Interviewer: How does a nanobody grip a strand whose backbone needs hydrogen-bond partners, while greasy and charged side chains alternate around it? That is the problem on LptC, the periplasmic protein of the LPS export ABC transporter.

The target sequence is MATFSIERFDAQGRPTARLMGEKLRHYPDTDETEIDTVRLIATGEDGRITHATARRAVALGDGTQVRLEGGAKVVSTGAEGDVVQIEGERLIAYLKERRMVADQPVRVRQGGSEFQADALDFDQTQGQLLLHGRVQARLQPRLAPAPRKPG

The starting nanobody is QVQLVESGGGLVQAGGSLRLACIASGRTFRDYSYAWFRQAPGKEREFVAAIDRKDGSTYYGESVKGRFTISRDNAKNTVYLQMNRLKPEDTAVYFCAAGGVGQIGLDVIVLSEFWGQGTQVTVSS

Computed backbone of the complex, before any changes:
Amino acid sequence: MATFSIERFDAQGRPTARLMGEKLRHYPDTDETEIDTVRLIATGEDGRITHATARRAVALGDGTQVRLEGGAKVVSTGAEGDVVQIEGERLIAYLKERRMVADQPVRVRQGGSEFQADALDFDQTQGQLLLHGRVQARLQPRLAPAPRKPG
Amino acid sequence: QVQLVESGGGLVQAGGSLRLACIASGRTFRDYSYAWFRQAPGKEREFVAAIDRKDGSTYYGESVKGRFTISRDNAKNTVYLQMNRLKPEDTAVYFCAAGGVGQIGLDVIVLSEFWGQGTQVTVSS
């Protein structure tokens, strides 16, 4: 089977991220590869685990940048159990920076709240999320007294 | 398209050497970077070494650096892994793969399109 993978390995040769899918074609002029039925898992140094899926992806030949397309879904769970969910038509994974970026409308769920925005930048290492453009939020009502952890 | 067949595995005493070969069939041998991986039973697959198609740069996991050498022979469509000063912990099935390679600081990114079936290396005390 023509299973295609992009894997990141630490200095000891141990895997820290893996993207899997089926190779559709390679474009020699741009050195890009189209991949179908995409699944990604990555582990941050502090224990954050990120899963992503997409119908399709386009990867650079050195594997440092992967564009997820056709309905991208991301679930990232921090070591303390915090969960961030991101959905959009297209997301760009920067494996060097451990970041996910959207330059098109996205929906995000975090802490029971839902956000929509024109663009997103997500730091997978720390779980930090920046939203840009027409940001709209639907916050979960909370009953008092709800404790809050400082950031 | 490329098909990969590994050879050169076997039983060797600690301190010994082996040379693995990954023979590629097909007319696109030079279009790929190559990597060696290893996997012991019950453990995750580990990156061992890679060689970049563009400039011939080589990459090694720290556990093998200085002991293993990856090389390629374009005339024979073959990638080699020379393994010196072998240790019992080097015991594993070794796989070669064809694709691409990149680097992020000390980390390596490996793109794999084709894999061989593997060759067993066993290092005895």
């Amino acid at each position: 089977m023509a299973t295609f993978s992009i894997e990141r390995f630490d200095a000891q040769g141990r895997p820290t991220a893996r993207l899997m899918g089926e190779k559709l074609r390679h474009y020699p002029d741009t050195d890009e590869t189209e991949i179908d039925t995409v699944r990604l898992i990555a582990t941050g140094e502090d224990g954050r685990i990120t899963h992503a899926t997409a119908r399709r992806a386009v990867a650079l030949g050195d594997g440092t940048q992967v564009r997820l397309e056709g309905g991208a879904k991301v679930v990232s769970t921090g070591a303390e159990g915090d969960v961030v969910q991101i959905e959009g038509e297209r997301l760009i994974a920067y494996l060097k920076e451990r970041r996910m970026v959207a330059d098109q409308p996205v929906r995000v769920r975090q802490g029971g709240s839902e956000f929509q925005a024109d663009a997103l930048d997500f730091d997978q290492t720390q779980g930090q999320l920046l939203l840009h453009g027409r940001v709209q939020a639907r916050l979960q009502p909370r009953l008092a007294p709800a404790p809050r952890k400082p950031g | 398209q490329v098909q990969l067949v590994e050879s050169g595995g076997g039983l060797v005493q600690a301190g010994g050497s082996l040379r693995l070969a990954c023979i590629a069939s097909g007319r696109t041998f030079r279009d790929y970077s190559y990597a060696w991986f290893r996997q012991a039973p019950g453990k995750e697959r580990e990156f061992v070494a890679a060689i970049d198609r563009k400039d011939g740069s080589t990459y090694y996991g720290e556990s093998v650096k200085g002991r293993f050498t990856i090389s390629r022979d374009n005339a024979k469509n073959t990638v080699y892994l020379q393994m010196n000063r072998l240790k019992p912990e080097d015991t594993a099935v070794y796989f070669c793969a064809a694709g691409g390679v990149g680097q992020i600081g000390l980390d390596v990114i490996v793109l794999s399109e084709f894999w061989g079936q593997g060759t067993q290396v066993t290092v005895s005390s």

Designer: Its CDR3 loop pairs backbone to backbone with target S5, E7 and F9, while binder L111 rests on target F4 and I6, and binder D107 forms salt bridges with target R8 and R98. Numbering runs sequentially along each chain, without an antibody scheme. All structures and binding changes here are computed predictions, not measurements.

Interviewer: The first design combines L106T and V108Y in CDR3. What do the original residues touch?

Designer: L106 grazes target A11, and V108 shares a backbone hydrogen bond with target F9. Predicted binding is improved, so this becomes the reference, the design that later replacements build on. T106 remains peripheral, while Y108 keeps the bond and adds packing against F9. That aromatic contact may help, but framework contacts also rearrange, and neither replacement can take sole credit.

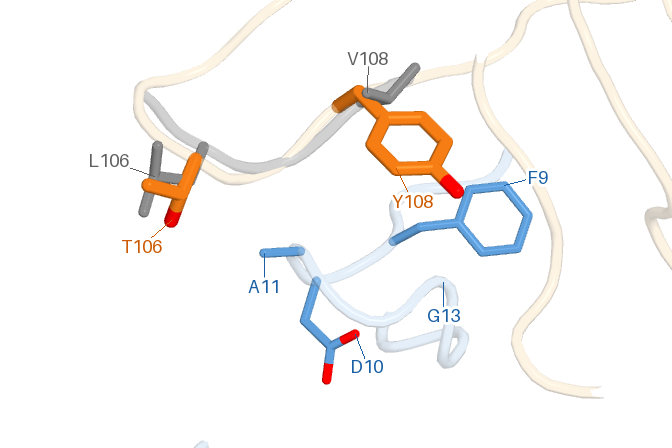
V108Y and L106T near target F9, D10 and A11, with old side chains gray, new ones orange and target residues blue. Only one of the repeated predictions is pictured each time, with dashes for its possible hydrogen bonds; the text follows the consensus of the predictions, so the two can differ.

Interviewer: What about Y32S in CDR1 with G100W in CDR3?

Designer: Neither original residue has a steady target contact, yet predicted binding is greatly reduced. W100 only brushes target G61 and D62, and framework contacts with target A11, G13 and R14 disappear. The tyrosine or the flexible glycine may support the loop's shape.

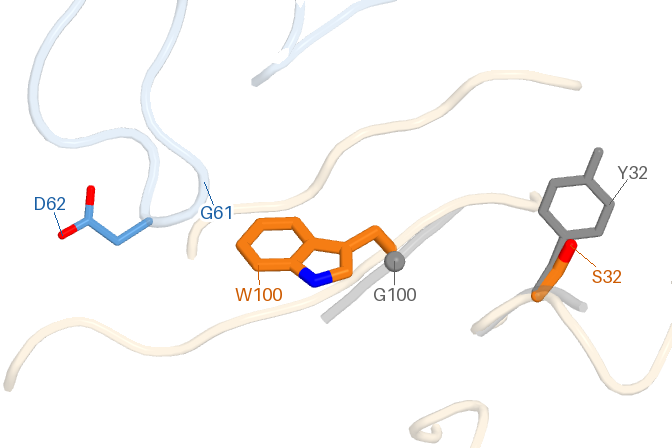
G100W and Y32S with target G61 and D62, the old binder overlaid on the new pose.

Interviewer: And Y108D, where the tyrosine bonds to target F9 and packs against it?

Designer: Predicted binding is sharply reduced, and no reliable bound arrangement emerges. Aspartate is a poor strand former and would put charge beside a hydrophobic ring, either of which could disrupt the pairing.

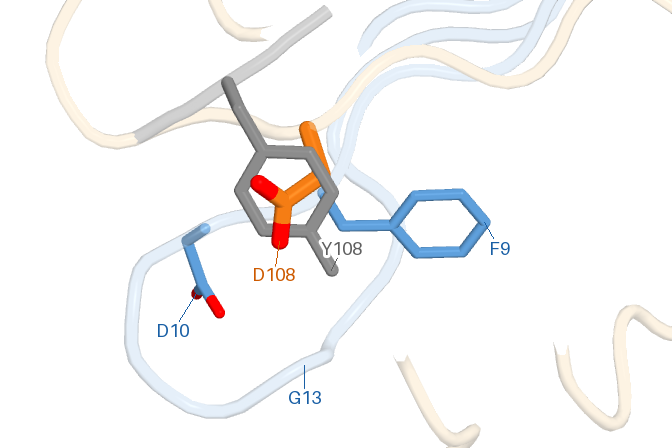
Y108D with target F9, D10 and G13.

Interviewer: Further along CDR3, what happens with S112R and E113G?

Designer: S112 pairs with the backbone of target S5, and E113 leans on target F4. Together the replacements leave predicted binding greatly reduced, with the binder's placement uncertain. Arginine adds bulk and charge, while glycine removes packing and could loosen the strand. Their effects cannot be separated here.

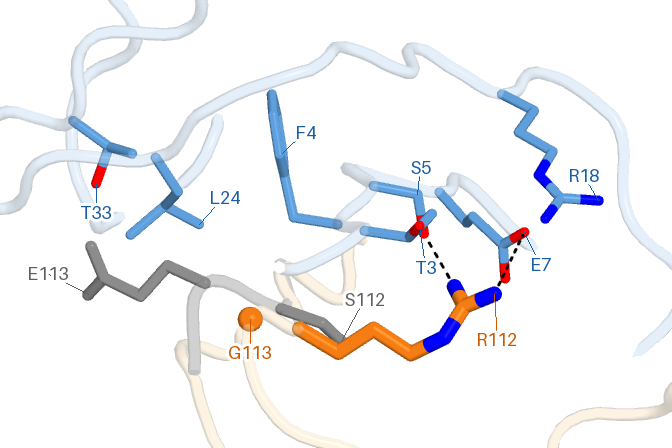
S112R and E113G near target F4, S5 and E7.

Interviewer: How does G102H fare, earlier in the same loop?

Designer: G102 makes no lasting contact with the target. With histidine, predicted binding is improved, and this design becomes the reference. H102 packs against target D62, so the likely benefit is a polar ring reaching an acidic loop that glycine leaves untouched.

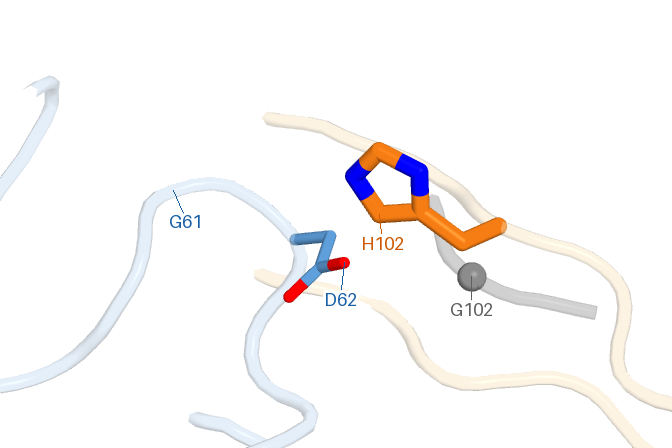
G102H beside target G61 and D62.

Interviewer: What comes of T106H with V110Y?

Designer: T106 skims target D10 and A11, while V110 bonds to the backbone of target E7 and packs on F9. Predicted binding is reduced by a wide margin, leaving no dependable pose to inspect. Tyrosine may be too large for the middle of the paired strand, though the histidine could also contribute.

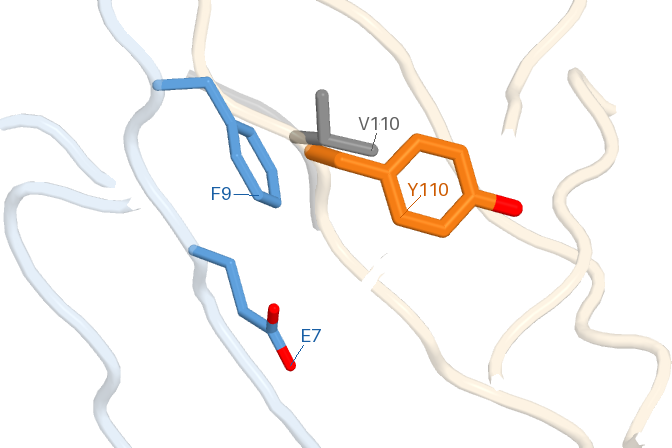
V110Y with target E7 and F9.

Interviewer: Suppose T106L alone restores the leucine next to target D10 and A11?

Designer: Predicted binding is essentially unchanged, and the reference keeps threonine. Leucine touches those residues just as lightly, which probably explains why either a polar or a greasy side chain serves.

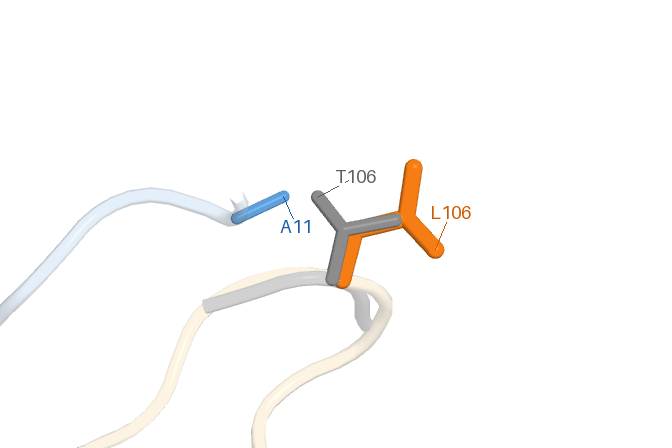
T106L beside target A11.

Interviewer: And the other reversal, Y108V?

Designer: In the current reference, Y108's steady contact is its backbone bond to target F9. The replacement leaves predicted binding about unchanged, so tyrosine stays. Valine holds that bond and packs on F9, suggesting that an uncharged, strand-friendly residue suffices. With H102 present, neither reversal matters much alone, so the first design's gain remains unexplained.

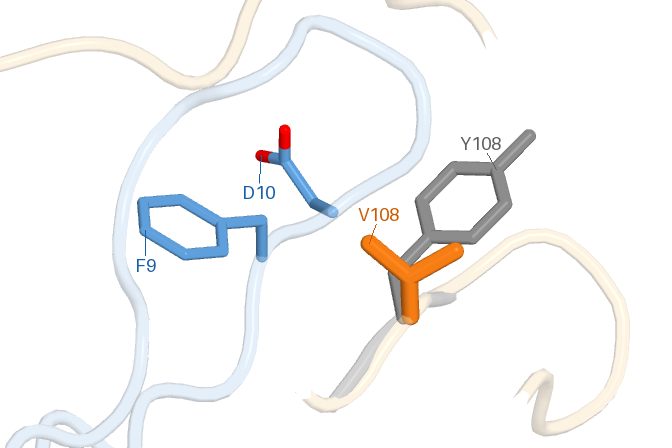
Y108V beside target F9 and D10.

Interviewer: What does S112F do to the position paired with target S5?

Designer: It gives greatly reduced predicted binding. The backbone bond survives, but the ring finds no steady packing partner, and framework contacts shift. The contacts offer no clear cause, although a bulky hydrophobic group may be hard to accommodate here.

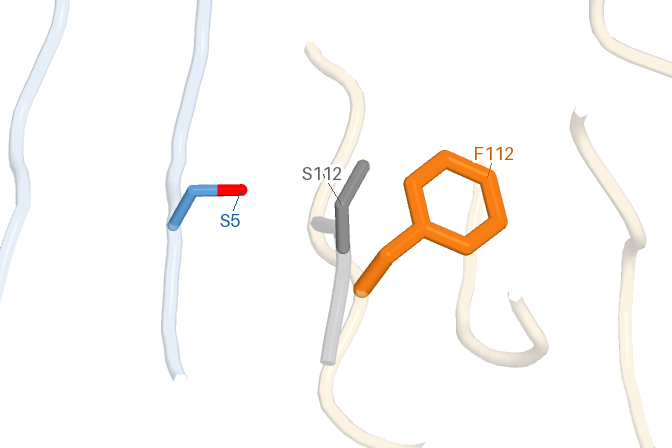
S112F opposite target S5.

Interviewer: Its neighbor L111 packs on target F4, I6, D62 and G63. What about L111N?

Designer: Predicted binding is much reduced. Asparagine retains only the contact with I6. Leucine appears to fill a largely hydrophobic space between the target's strand and loop, which a polar amide fills poorly.

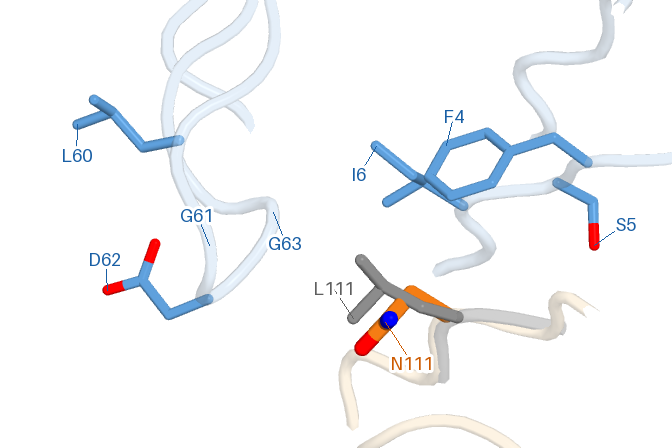
L111N among target F4, I6, D62 and G63.

Interviewer: How about S112L together with E113F?

Designer: S112 has its backbone bond to target S5, while E113 now packs on target F4 and K23 and forms a salt bridge with the lysine. For this pair, predicted binding is reduced. L112 keeps the bond and F113 still touches F4, but the K23 contacts vanish. That loss, the extra bulk at 112, or both could be responsible.

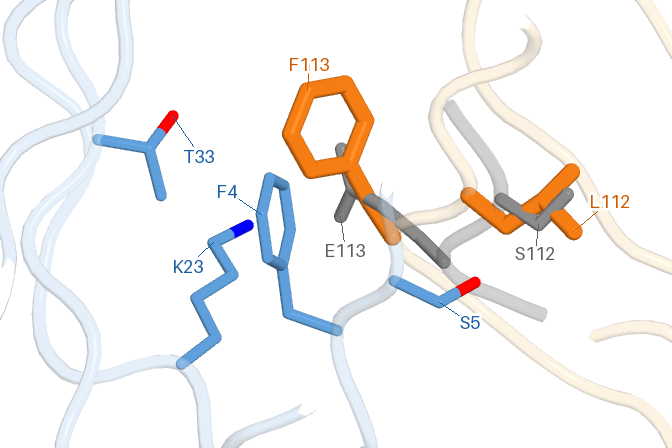
E113F and S112L near target F4, S5 and K23.

Interviewer: And S112D, a smaller, charged replacement opposite target S5?

Designer: Here predicted binding is strongly reduced. The backbone still pairs, but the aspartate lies close to target E7, and binder L111 loses touch with target G63. Repulsion between the acids is a plausible cause, though the uncharged replacements suggest that size also matters at 112.

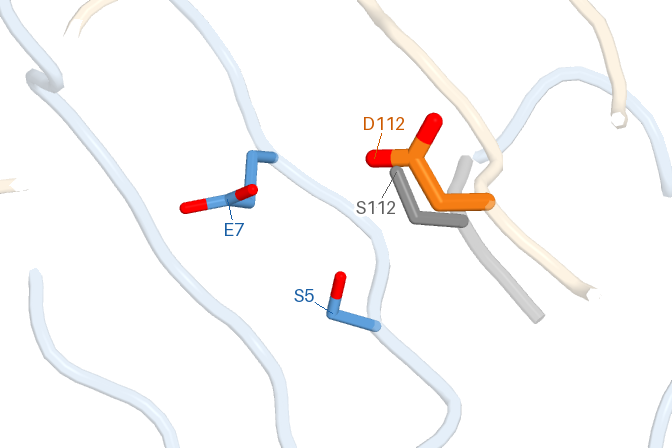
S112D near target S5 and E7.

Interviewer: What if L111S accompanies S112D?

Designer: The reference has L111 against target F4, I6, D62 and G63, and S112 paired with S5. Predicted binding is greatly reduced, and the binder shifts. S111 now meets target Q110 and Q128, while D112 forms a salt bridge with target R48 but sits near acidic D82. These contacts apparently cannot make up for the lost packing and strand pairing.

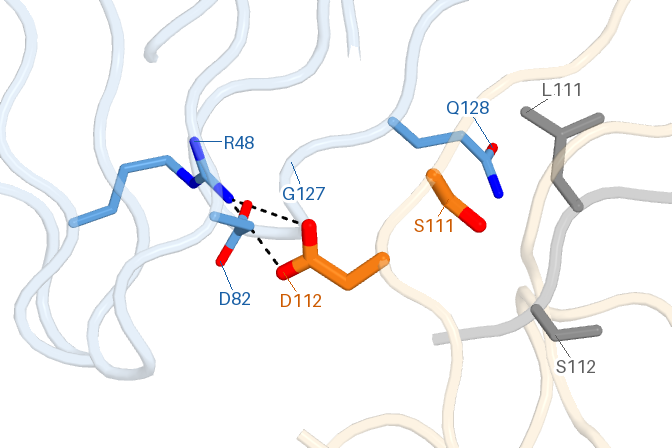
L111S and S112D with target R48, D82 and Q128, the old binder overlaid on the new pose.

Interviewer: What happens with E113I on its own?

Designer: E113 contributes packing on target F4 and K23, plus the salt bridge. Predicted binding is improved, and isoleucine enters the reference. It packs on target F4 and H26, while its backbone hydrogen-bonds to K23. A branched hydrophobic side chain seems to suit those rings, and an exposed salt bridge may be worth little because water competes for both charges.

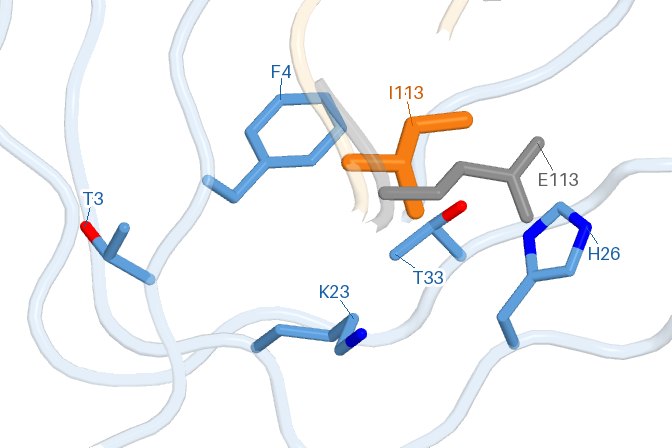
E113I near target F4, K23 and H26, the old binder overlaid on the new pose.

Interviewer: From there, how does Y108V with I113L compare?

Designer: Y108 bonds to and packs on target F9, and I113 has the F4, H26 and K23 contacts. The combination's predicted binding is reduced. Both positions keep their contacts, and L113 even reaches target T33, but binder I104 loses target R8 and binder I109 loses T64. Isoleucine's branching near the backbone may hold the strand better. Valine was harmless earlier, but in a different background, so leucine's role remains an inference.

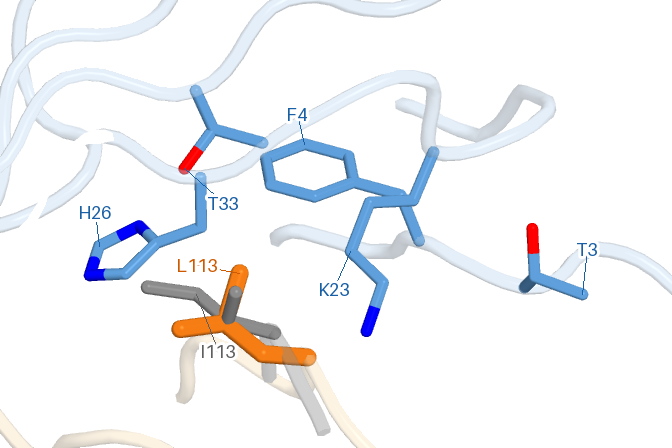
I113L near target F4, K23, H26 and T33.

Interviewer: And Y108V with I113D, starting from those same contacts?

Designer: Again predicted binding is reduced, and the pose moves. V108 preserves its F9 contacts. D113 touches target F4 and forms a salt bridge with K23, but loses H26. This fits the idea that well-shaped packing outweighs charge pairing here, although the replacement is not tested alone.

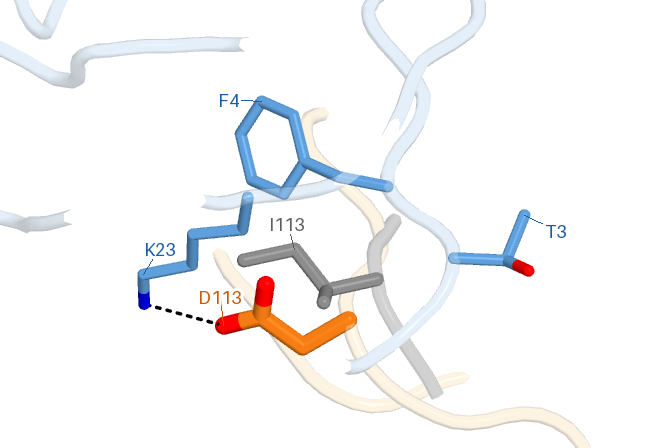
I113D near target F4 and K23, the old binder overlaid on the new pose.

Interviewer: Which design is best overall?

Designer: The one carrying G102H, L106T, V108Y and E113I. Its predicted binding is greatly improved over the start, and its interface is modelled with confidence.

Its sequence is QVQLVESGGGLVQAGGSLRLACIASGRTFRDYSYAWFRQAPGKEREFVAAIDRKDGSTYYGESVKGRFTISRDNAKNTVYLQMNRLKPEDTAVYFCAAGGVHQIGTDYIVLSIFWGQGTQVTVSS

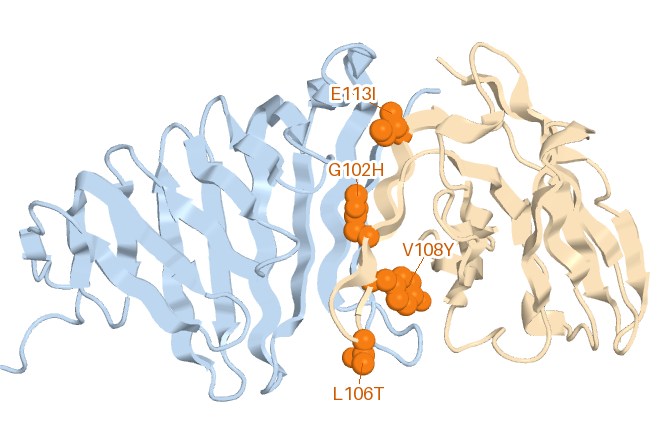
The final complex, with the target pale blue, the binder pale orange and side chains that differ from the start as orange spheres.

Interviewer: So what does this target want from a binder?

Designer: The predictions favor a CDR3 strand whose residues 108, 110 and 112 pair with target F9, E7 and S5. Position 108 takes tyrosine or valine, 110 is safest left as valine, and 112 prefers serine over every alternative tried. Leucine at 111 covers target F4 and I6, isoleucine at 113 meets F4 and H26, and histidine at 102 reaches D62. Binder I104, D107 and I109 surround target R8, though none is varied, and peripheral 106 accepts threonine or leucine.

The predictions disfavor aspartate at 108 or 112, bulk at 112, and small polar residues at 111. They also suggest caution with residues such as binder Y32 and G100, which may shape the loop without touching the target.